Shaping an antibody Fv against an FeS-binding protein

A tryptophan sits on a strand of our target, an FeS-binding protein from Phycisphaerae. The site around it mixes hydrophobic and charged side chains and runs into a loop near the end of the chain.

Here is the target, which may be one domain of the protein: MAAIKKRVWLTFGSKAMVETPALWRMSREYPEVMFDIRQASVTAEIGIMAVLFEGPQEDVAAALNMLQQLGVTVEPIEKSVVEG

And here is our starting Fv: VH: EVQLVQSGAEVKKPGESLKISCKGSGYDFTNSFIGWVRQMPGKGLEWMGIILPKYSFTRYSPSFQGQVTISADKSITTAYLQWSSLKASDTAMYYCARQDYVNPHGPKHWGQGTLVTVSS VL: DIVMTQTPLSSPVTLGQPASISCRSSQSIDPDDGFMSLYWLQQRPGQPPRLLIYEISNRASGVPDRFSGSGAGTDFTLKISRVEAEDVGVYYCMQLNLLSWTFGGGTKVEIK

Folding the sequences together gives this model.
């Protein structure tokens, strides 16, 4: 199994983070990782995005970890059967 | 258990201000969207907007942008819907509903509704 | 913007007979998308809406198995196999794409 799909919220929680080219830096380090922004709201002070990541499992995990190390908040979007 | 409890019914005159509330309990208030929905008498459901309290993030339906203010107070786990100047056409039932931020399964939890009547 | 169109507007049904409600989306809804899907709500008289079906075909907890959802692309259907008196109310389809909600116009189910 080489490729996975992972859906996340990415939050750029400050003006400094909005002005940091974190996605560009990540894309240079992990060119095999595709990402697709499905929803976004970005202002000068905060950016919130729903993003699909696709690629080799190890590369997707490393790309998301790199975004976290750069200061991006990464929160998985999970779909599960509703209980109760 | 998750509950959304809305403030009581309101009878107002045109031009008056109003702020109604939706208090959440039984879940992490900051980590869910709260949506506001209008239902005019005998009509369907209309989405007004959402708030994510974690980041004080709001998004309004284009039809309601500039017409109302959505806000929240995390310290008392309460979301608000506010008008600066009510119109007779604001007469409606208003619902709040919760959508989980990271496990989206649609709005499972709904408030009981707040009836707002605006008449001269 | 996505538009959700429901038919019929009103569905009078004899007790014990089936009901079928259609919802058409102006844009395709891919069930495997993971960000956008289709939902059904039930609103009984005098009550708030209740989540009935999530992600096209899954019944929410406590929803009887006489309710079923189906569809793909732009066309979605809610079926009630045998209408009971407690099923009277208005049914709405709903599209949700995480940051915005869109409702269909509603279908009133009533006993004739």

Every structure and outcome we discuss is a computer prediction, untested by experiment. Binder residues carry VH or VL and are numbered sequentially along each chain; unlabeled residues belong to the target. We compare each mutant with the parent, the best design so far.

That tryptophan is Trp9, and at the start VH Phe33, VH Tyr101, VL Leu98 and VL Leu99 surround it. Salt bridges join VH Lys54 to Glu75 and VL Asp33 to Arg38.

We begin with VH Tyr101Phe + VL Leu98Phe, which is computed to be neutral. Without its hydroxyl, VH Phe101 gives up a hydrogen bond to Glu75, but it stays against Trp9 and reaches Ile48. VL Phe98 picks up Ile77 as VH Pro104 lets it go. These trades may cancel, and we keep the parent.

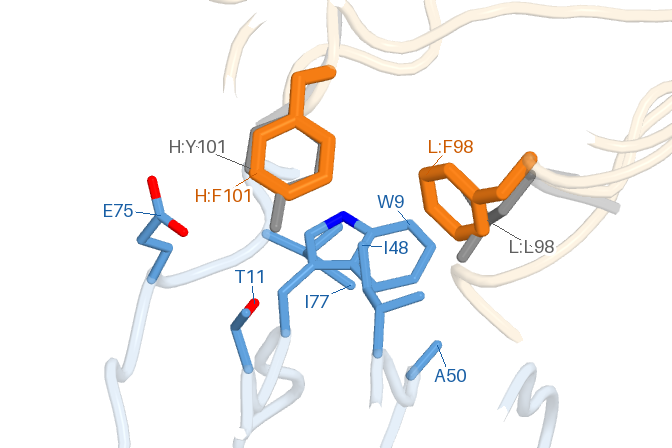
VH Tyr101Phe + VL Leu98Phe, with old side chains in gray, new ones in orange, and target residues including Trp9, Glu75 and Ile77 in blue. These views use one predicted model apiece and draw its polar contacts as dashes; the text follows the consensus of the predictions, so the two can differ.

VH Lys54His + VH Tyr101Leu is predicted to weaken binding. Look at Glu75: it loses its salt bridge and the hydrogen bonds from both VH Tyr101 and VH Tyr55. Leaving a carboxylate so short of partners is a likely cost.

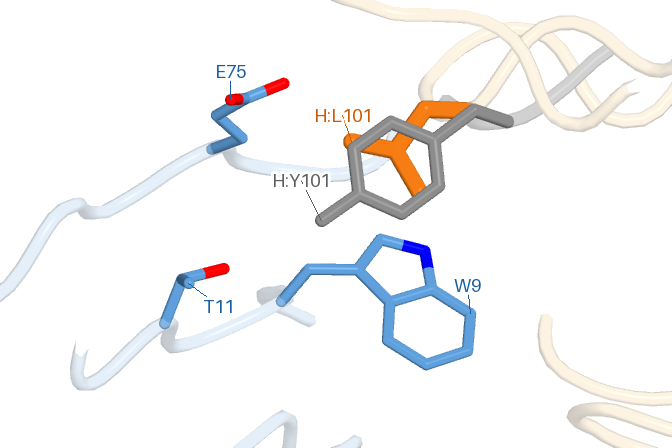
VH Tyr101Leu beside Trp9, Thr11 and Glu75.

VH Tyr55His + VL Asp33Trp is computed to be unfavorable. The histidine misses the hydrogen bond to Glu75. The tryptophan sacrifices the Arg38 salt bridge and displaces VL Phe35 from Arg7 and Arg38, apparently spending a charge pair on surface that is already covered.

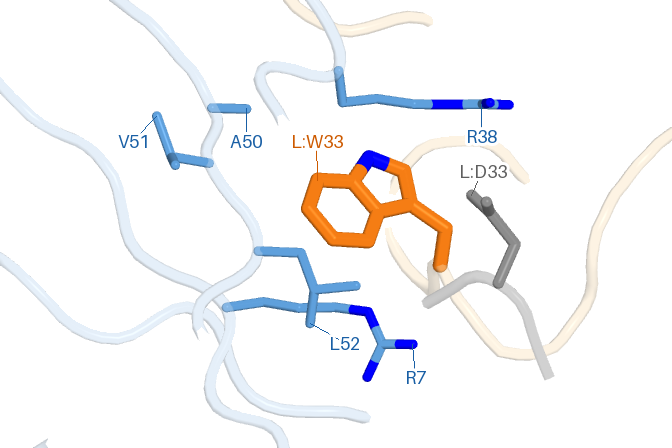
VL Asp33Trp near Arg7, Arg38 and Leu52.

Next, VH Tyr101Phe + VL Gly34Trp is predicted to strengthen binding, and becomes the parent. Where glycine only grazes Arg7 and Lys79, the indole lies against both, as suits a broad ring beside long, positive side chains. Three VL backbone hydrogen bonds to Gln39 also appear, while one to Arg7 goes. Our neutral first mutant shares the VH change, which points toward the tryptophan without isolating it.

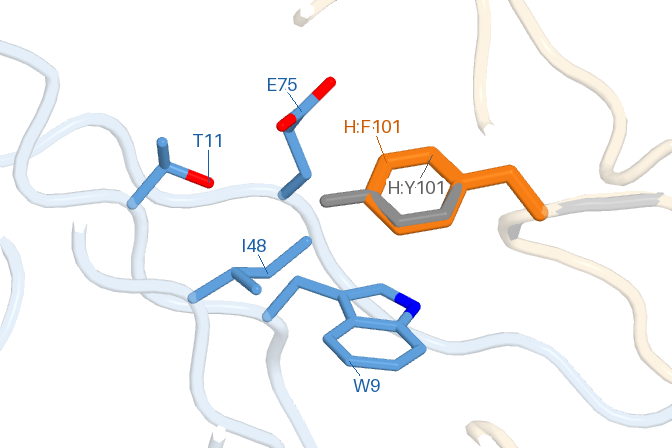
VH Tyr101Phe among Trp9, Ile48 and Glu75.

With VH Leu52Ile + VH Tyr55His, predicted binding weakens. Either residue at VH 52 only brushes Ile48. The histidine keeps a hydrogen bond to Glu75 this time and exchanges Ile46 for Thr73, while VL Phe35 leaves Val51 and Leu52. Lost hydrophobic contact may be responsible.

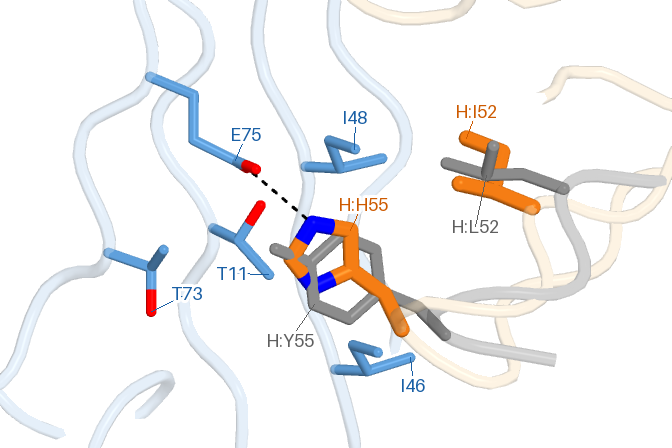
VH Leu52Ile + VH Tyr55His near Thr11, Ile46, Ile48 and Glu75.

VH Val102Gln + VH Asn103Gln is computed to be favorable, and we carry both changes forward. VH Gln102 preserves the backbone pairing with Glu78, rests against Glu75, and hydrogen-bonds to the Pro76 backbone, which valine's side chain cannot do. VH Gln103 eases away from Glu78. The contacts suggest VH 102 contributes more, though the changes arrive together.

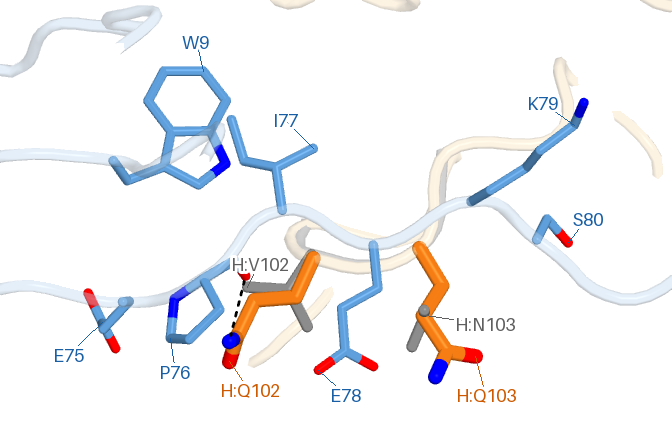
VH Val102Gln + VH Asn103Gln along the target from Glu75 to Ser80.

VH Phe33His + VL Asn97Asp is predicted to weaken binding sharply. The aspartate gains a hydrogen bond to Gln39, but the smaller, more polar histidine fails to hold Trp9. Uncovering the tryptophan could explain this, as could placing a new charge in the interface.

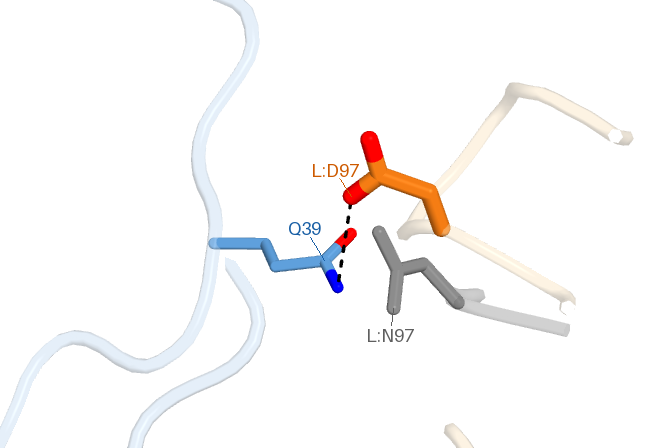
VL Asn97Asp next to Gln39.

For VL Tyr54Leu + VL Leu98Thr, predicted binding is essentially unchanged, so the parent stays. The framework change at VL 54 removes a contact with Val82. The threonine still touches Trp9 and hydrogen-bonds to Gln39, which may be enough to stand in for leucine.

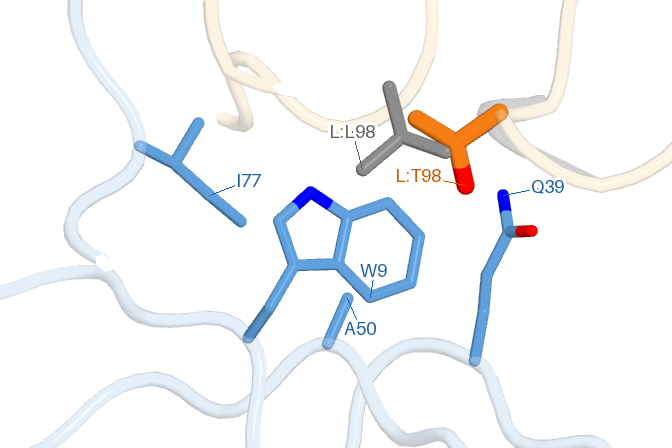
VL Leu98Thr with Trp9, Gln39 and Ile77.

Now take VH Gln102Arg + VL Trp34Gln, computed to be strongly unfavorable. The arginine keeps both hydrogen bonds to the target backbone but comes off Glu75. The glutamine still meets Arg7 and Lys79 but misses Glu78. These modest shifts hardly explain so large a drop; the indole's sheer area may matter.

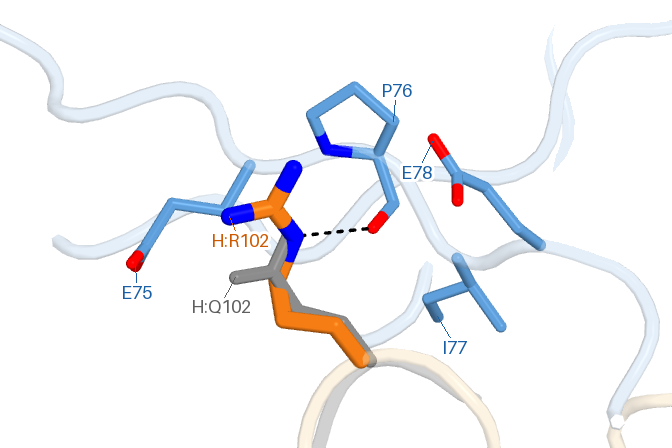
VH Gln102Arg beside Glu75, Pro76 and Glu78.

VH Lys54Glu + VL Leu98Met is predicted to weaken binding greatly. Reversing the charge removes the salt bridge to Glu75 and presumably repels it, and the VH Tyr55 hydrogen bond goes too. Methionine reaches Ile48 and Met49, but two VL backbone bonds to Gln39 disappear.

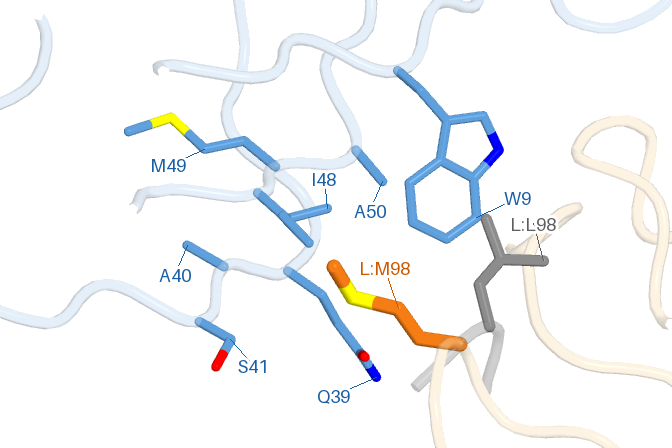
VL Leu98Met among Trp9, Gln39, Ile48 and Met49.

VH Phe101Thr + VL Asn97Gln is computed to be highly unfavorable. Threonine scarcely reaches Trp9 and loses the backbone hydrogen bond to it, while the glutamine drifts from Gln39. Neighboring VH residues also lose their bonds to Glu75 and Pro76, suggesting that the ring helps position them.

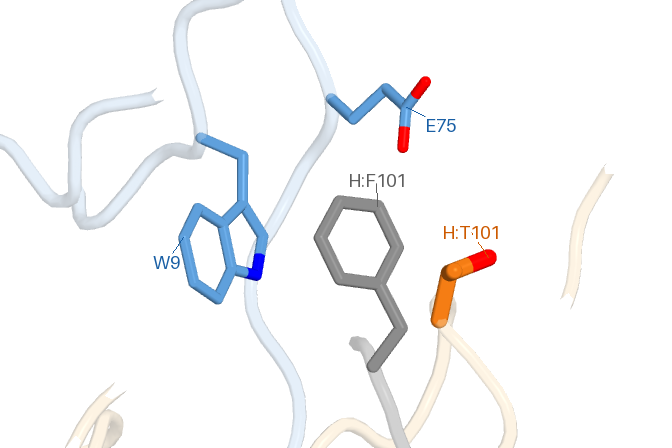
VH Phe101Thr with Trp9 and Glu75.

Predicted binding weakens with VH Phe101Arg + VH Gln102Ser. Arginine holds Trp9 and even forms a salt bridge with Glu75, but the short serine keeps only the backbone pairing with Glu78. The new charge pair seems not to repay the loss of the ring and of glutamine's reach.

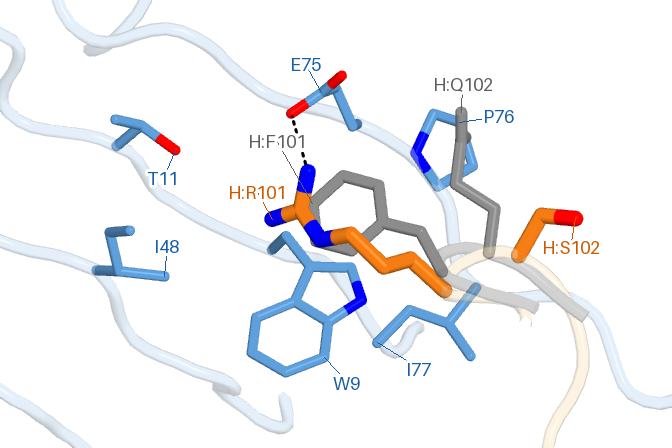
VH Phe101Arg + VH Gln102Ser near Trp9, Glu75 and Pro76.

VH Phe33Met + VL Leu98Ser is computed to be unfavorable. Both old side chains lie against Trp9, and neither new one does. The serine retains its backbone bond to Gln39, so the likeliest cost is a less enclosed tryptophan.

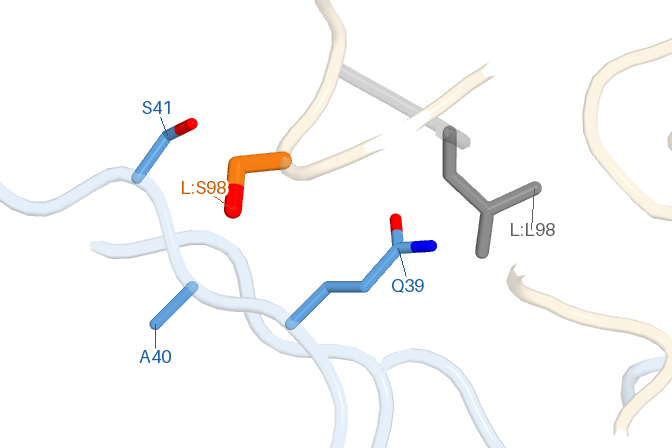
VL Leu98Ser near Gln39, Ala40 and Ser41, with the parent overlaid on the mutant's pose.

The mutant VH Phe101Val + VH Pro104Gln is predicted to bind far more weakly. Glutamine keeps Ile77 and adds a backbone hydrogen bond to Ser80. Valine holds Trp9 but falls short of Glu75, and neighboring hydrogen bonds to Glu75 and Pro76 break, much as with threonine.

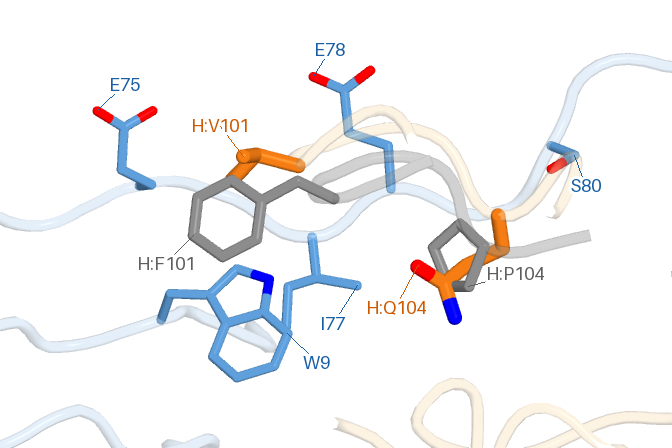
VH Phe101Val + VH Pro104Gln with Trp9, Glu75, Ile77 and Ser80.

VH Tyr55Phe + VL Asp32Gly makes little computed difference, and we keep the parent. The VH change gives up Ile46 and a hydrogen bond to Glu75, and the VL change a backbone bond to Arg7. Those contacts appear dispensable here, so their loss alone probably does not explain the histidine mutants at VH 55.

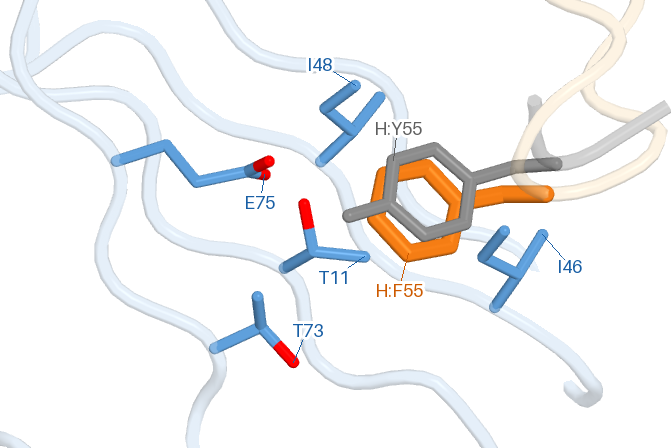
VH Tyr55Phe near Thr11, Ile46 and Glu75.

VH Phe101Ile + VL Trp34Leu is computed to be very unfavorable. Isoleucine repeats the pattern of threonine and valine, losing Glu75 along with the neighboring bonds from VH Tyr55 and VH Gln102. Leucine stays on Arg7 and Lys79 and trades Glu78 for Ile77. With two rings removed at once, we cannot apportion the cost.

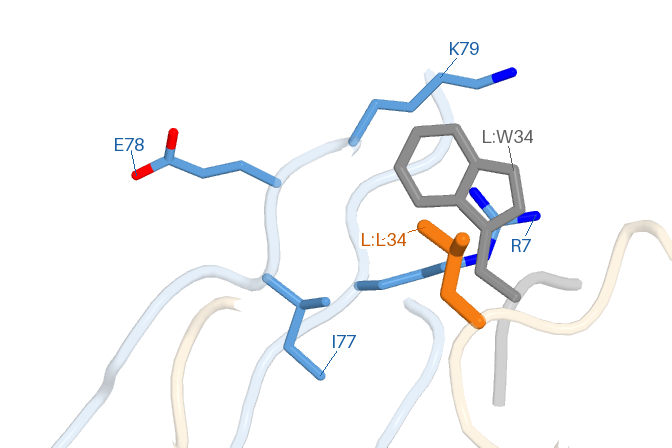
VL Trp34Leu beside Arg7, Ile77, Glu78 and Lys79.

VH Pro104Ile + VL Leu98Phe is predicted to strengthen binding, giving us a new parent. VH Ile104 leaves Ile77 and makes a backbone hydrogen bond to Ser80, perhaps helped by release from proline's ring. VL Phe98 takes over Ile77 while keeping Trp9 and Gln39. Since our neutral first mutant also carries this phenylalanine, any benefit from it may depend on context.

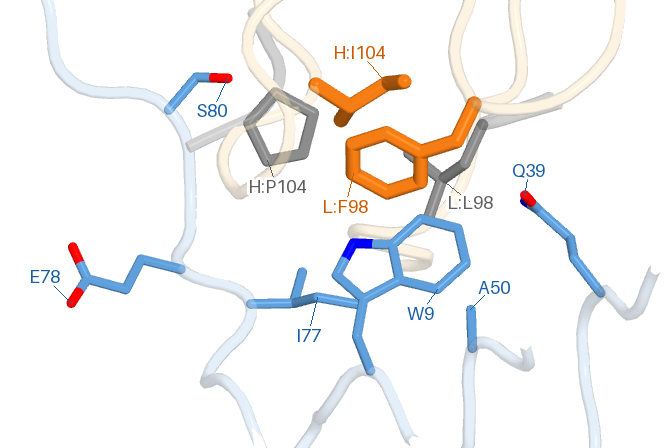
VH Pro104Ile + VL Leu98Phe among Trp9, Gln39, Ile77 and Ser80.

VH Gln103Asn + VL Phe98Val is computed to be unfavorable. Asparagine trades contact with Glu78 for a hydrogen bond to the Ser80 backbone, and VH Ile104 gains backbone pairing. But valine no longer nestles against Gln39 or Ile77, and VH Lys108 loses a salt bridge to Glu83. Those losses seem to outweigh the gains.

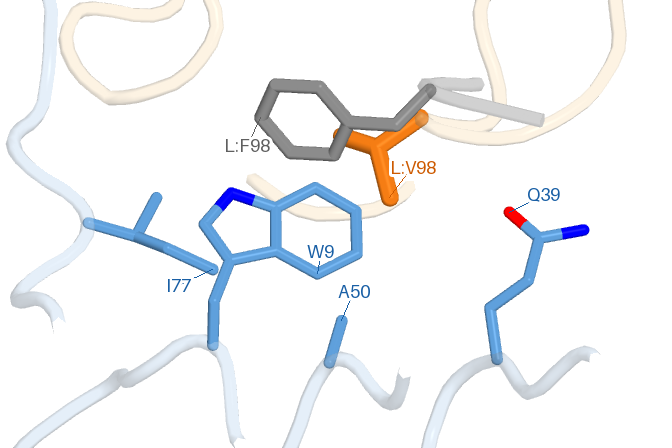
VL Phe98Val with Trp9, Gln39 and Ile77.

Our best design therefore carries VH Tyr101Phe + VH Val102Gln + VH Asn103Gln + VH Pro104Ile + VL Gly34Trp + VL Leu98Phe. It is computed to be far more favorable than the start, with a confidently modelled interface.

Here is its sequence: VH: EVQLVQSGAEVKKPGESLKISCKGSGYDFTNSFIGWVRQMPGKGLEWMGIILPKYSFTRYSPSFQGQVTISADKSITTAYLQWSSLKASDTAMYYCARQDFQQIHGPKHWGQGTLVTVSS VL: DIVMTQTPLSSPVTLGQPASISCRSSQSIDPDDWFMSLYWLQQRPGQPPRLLIYEISNRASGVPDRFSGSGAGTDFTLKISRVEAEDVGVYYCMQLNFLSWTFGGGTKVEIK

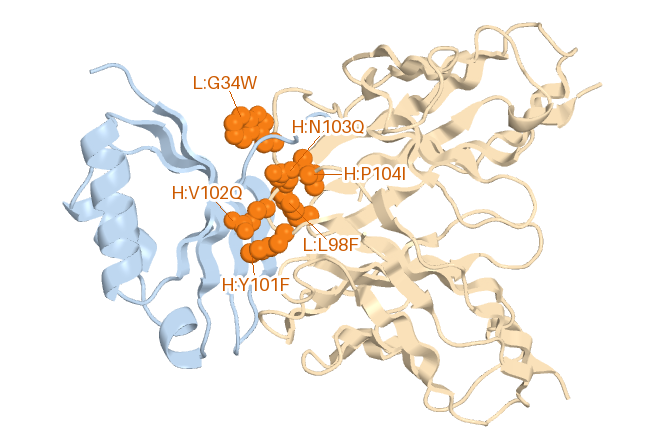
The final complex, with the target pale blue, the binder pale orange, and side chains that differ from the start as orange spheres.

So what does this target want? Bearing in mind that our changes come in pairs, the predictions favor a hydrophobic enclosure for Trp9, built from phenylalanines at VH 33, VH 101 and VL 98 and leucine at VL 99. VL 98 tolerates some variety. They favor broad aromatics at VL 34, against Arg7 and Lys79, and retain one at VL 35, over Ala50 to Leu52. They favor opposite charges facing Glu75 and Arg38, from VH Lys54 and VL Asp33. Along Pro76 to Ser80, they favor a long, neutral, polar side chain at VH 102 and backbone hydrogen bonds from VH 102 and VH 104.

The same predictions advise against beta-branched residues at VH 101, replacing the rings at VH 33 or VL 34, histidine at VH 55, and breaking either of those salt bridges, especially by facing Glu75 with another acid.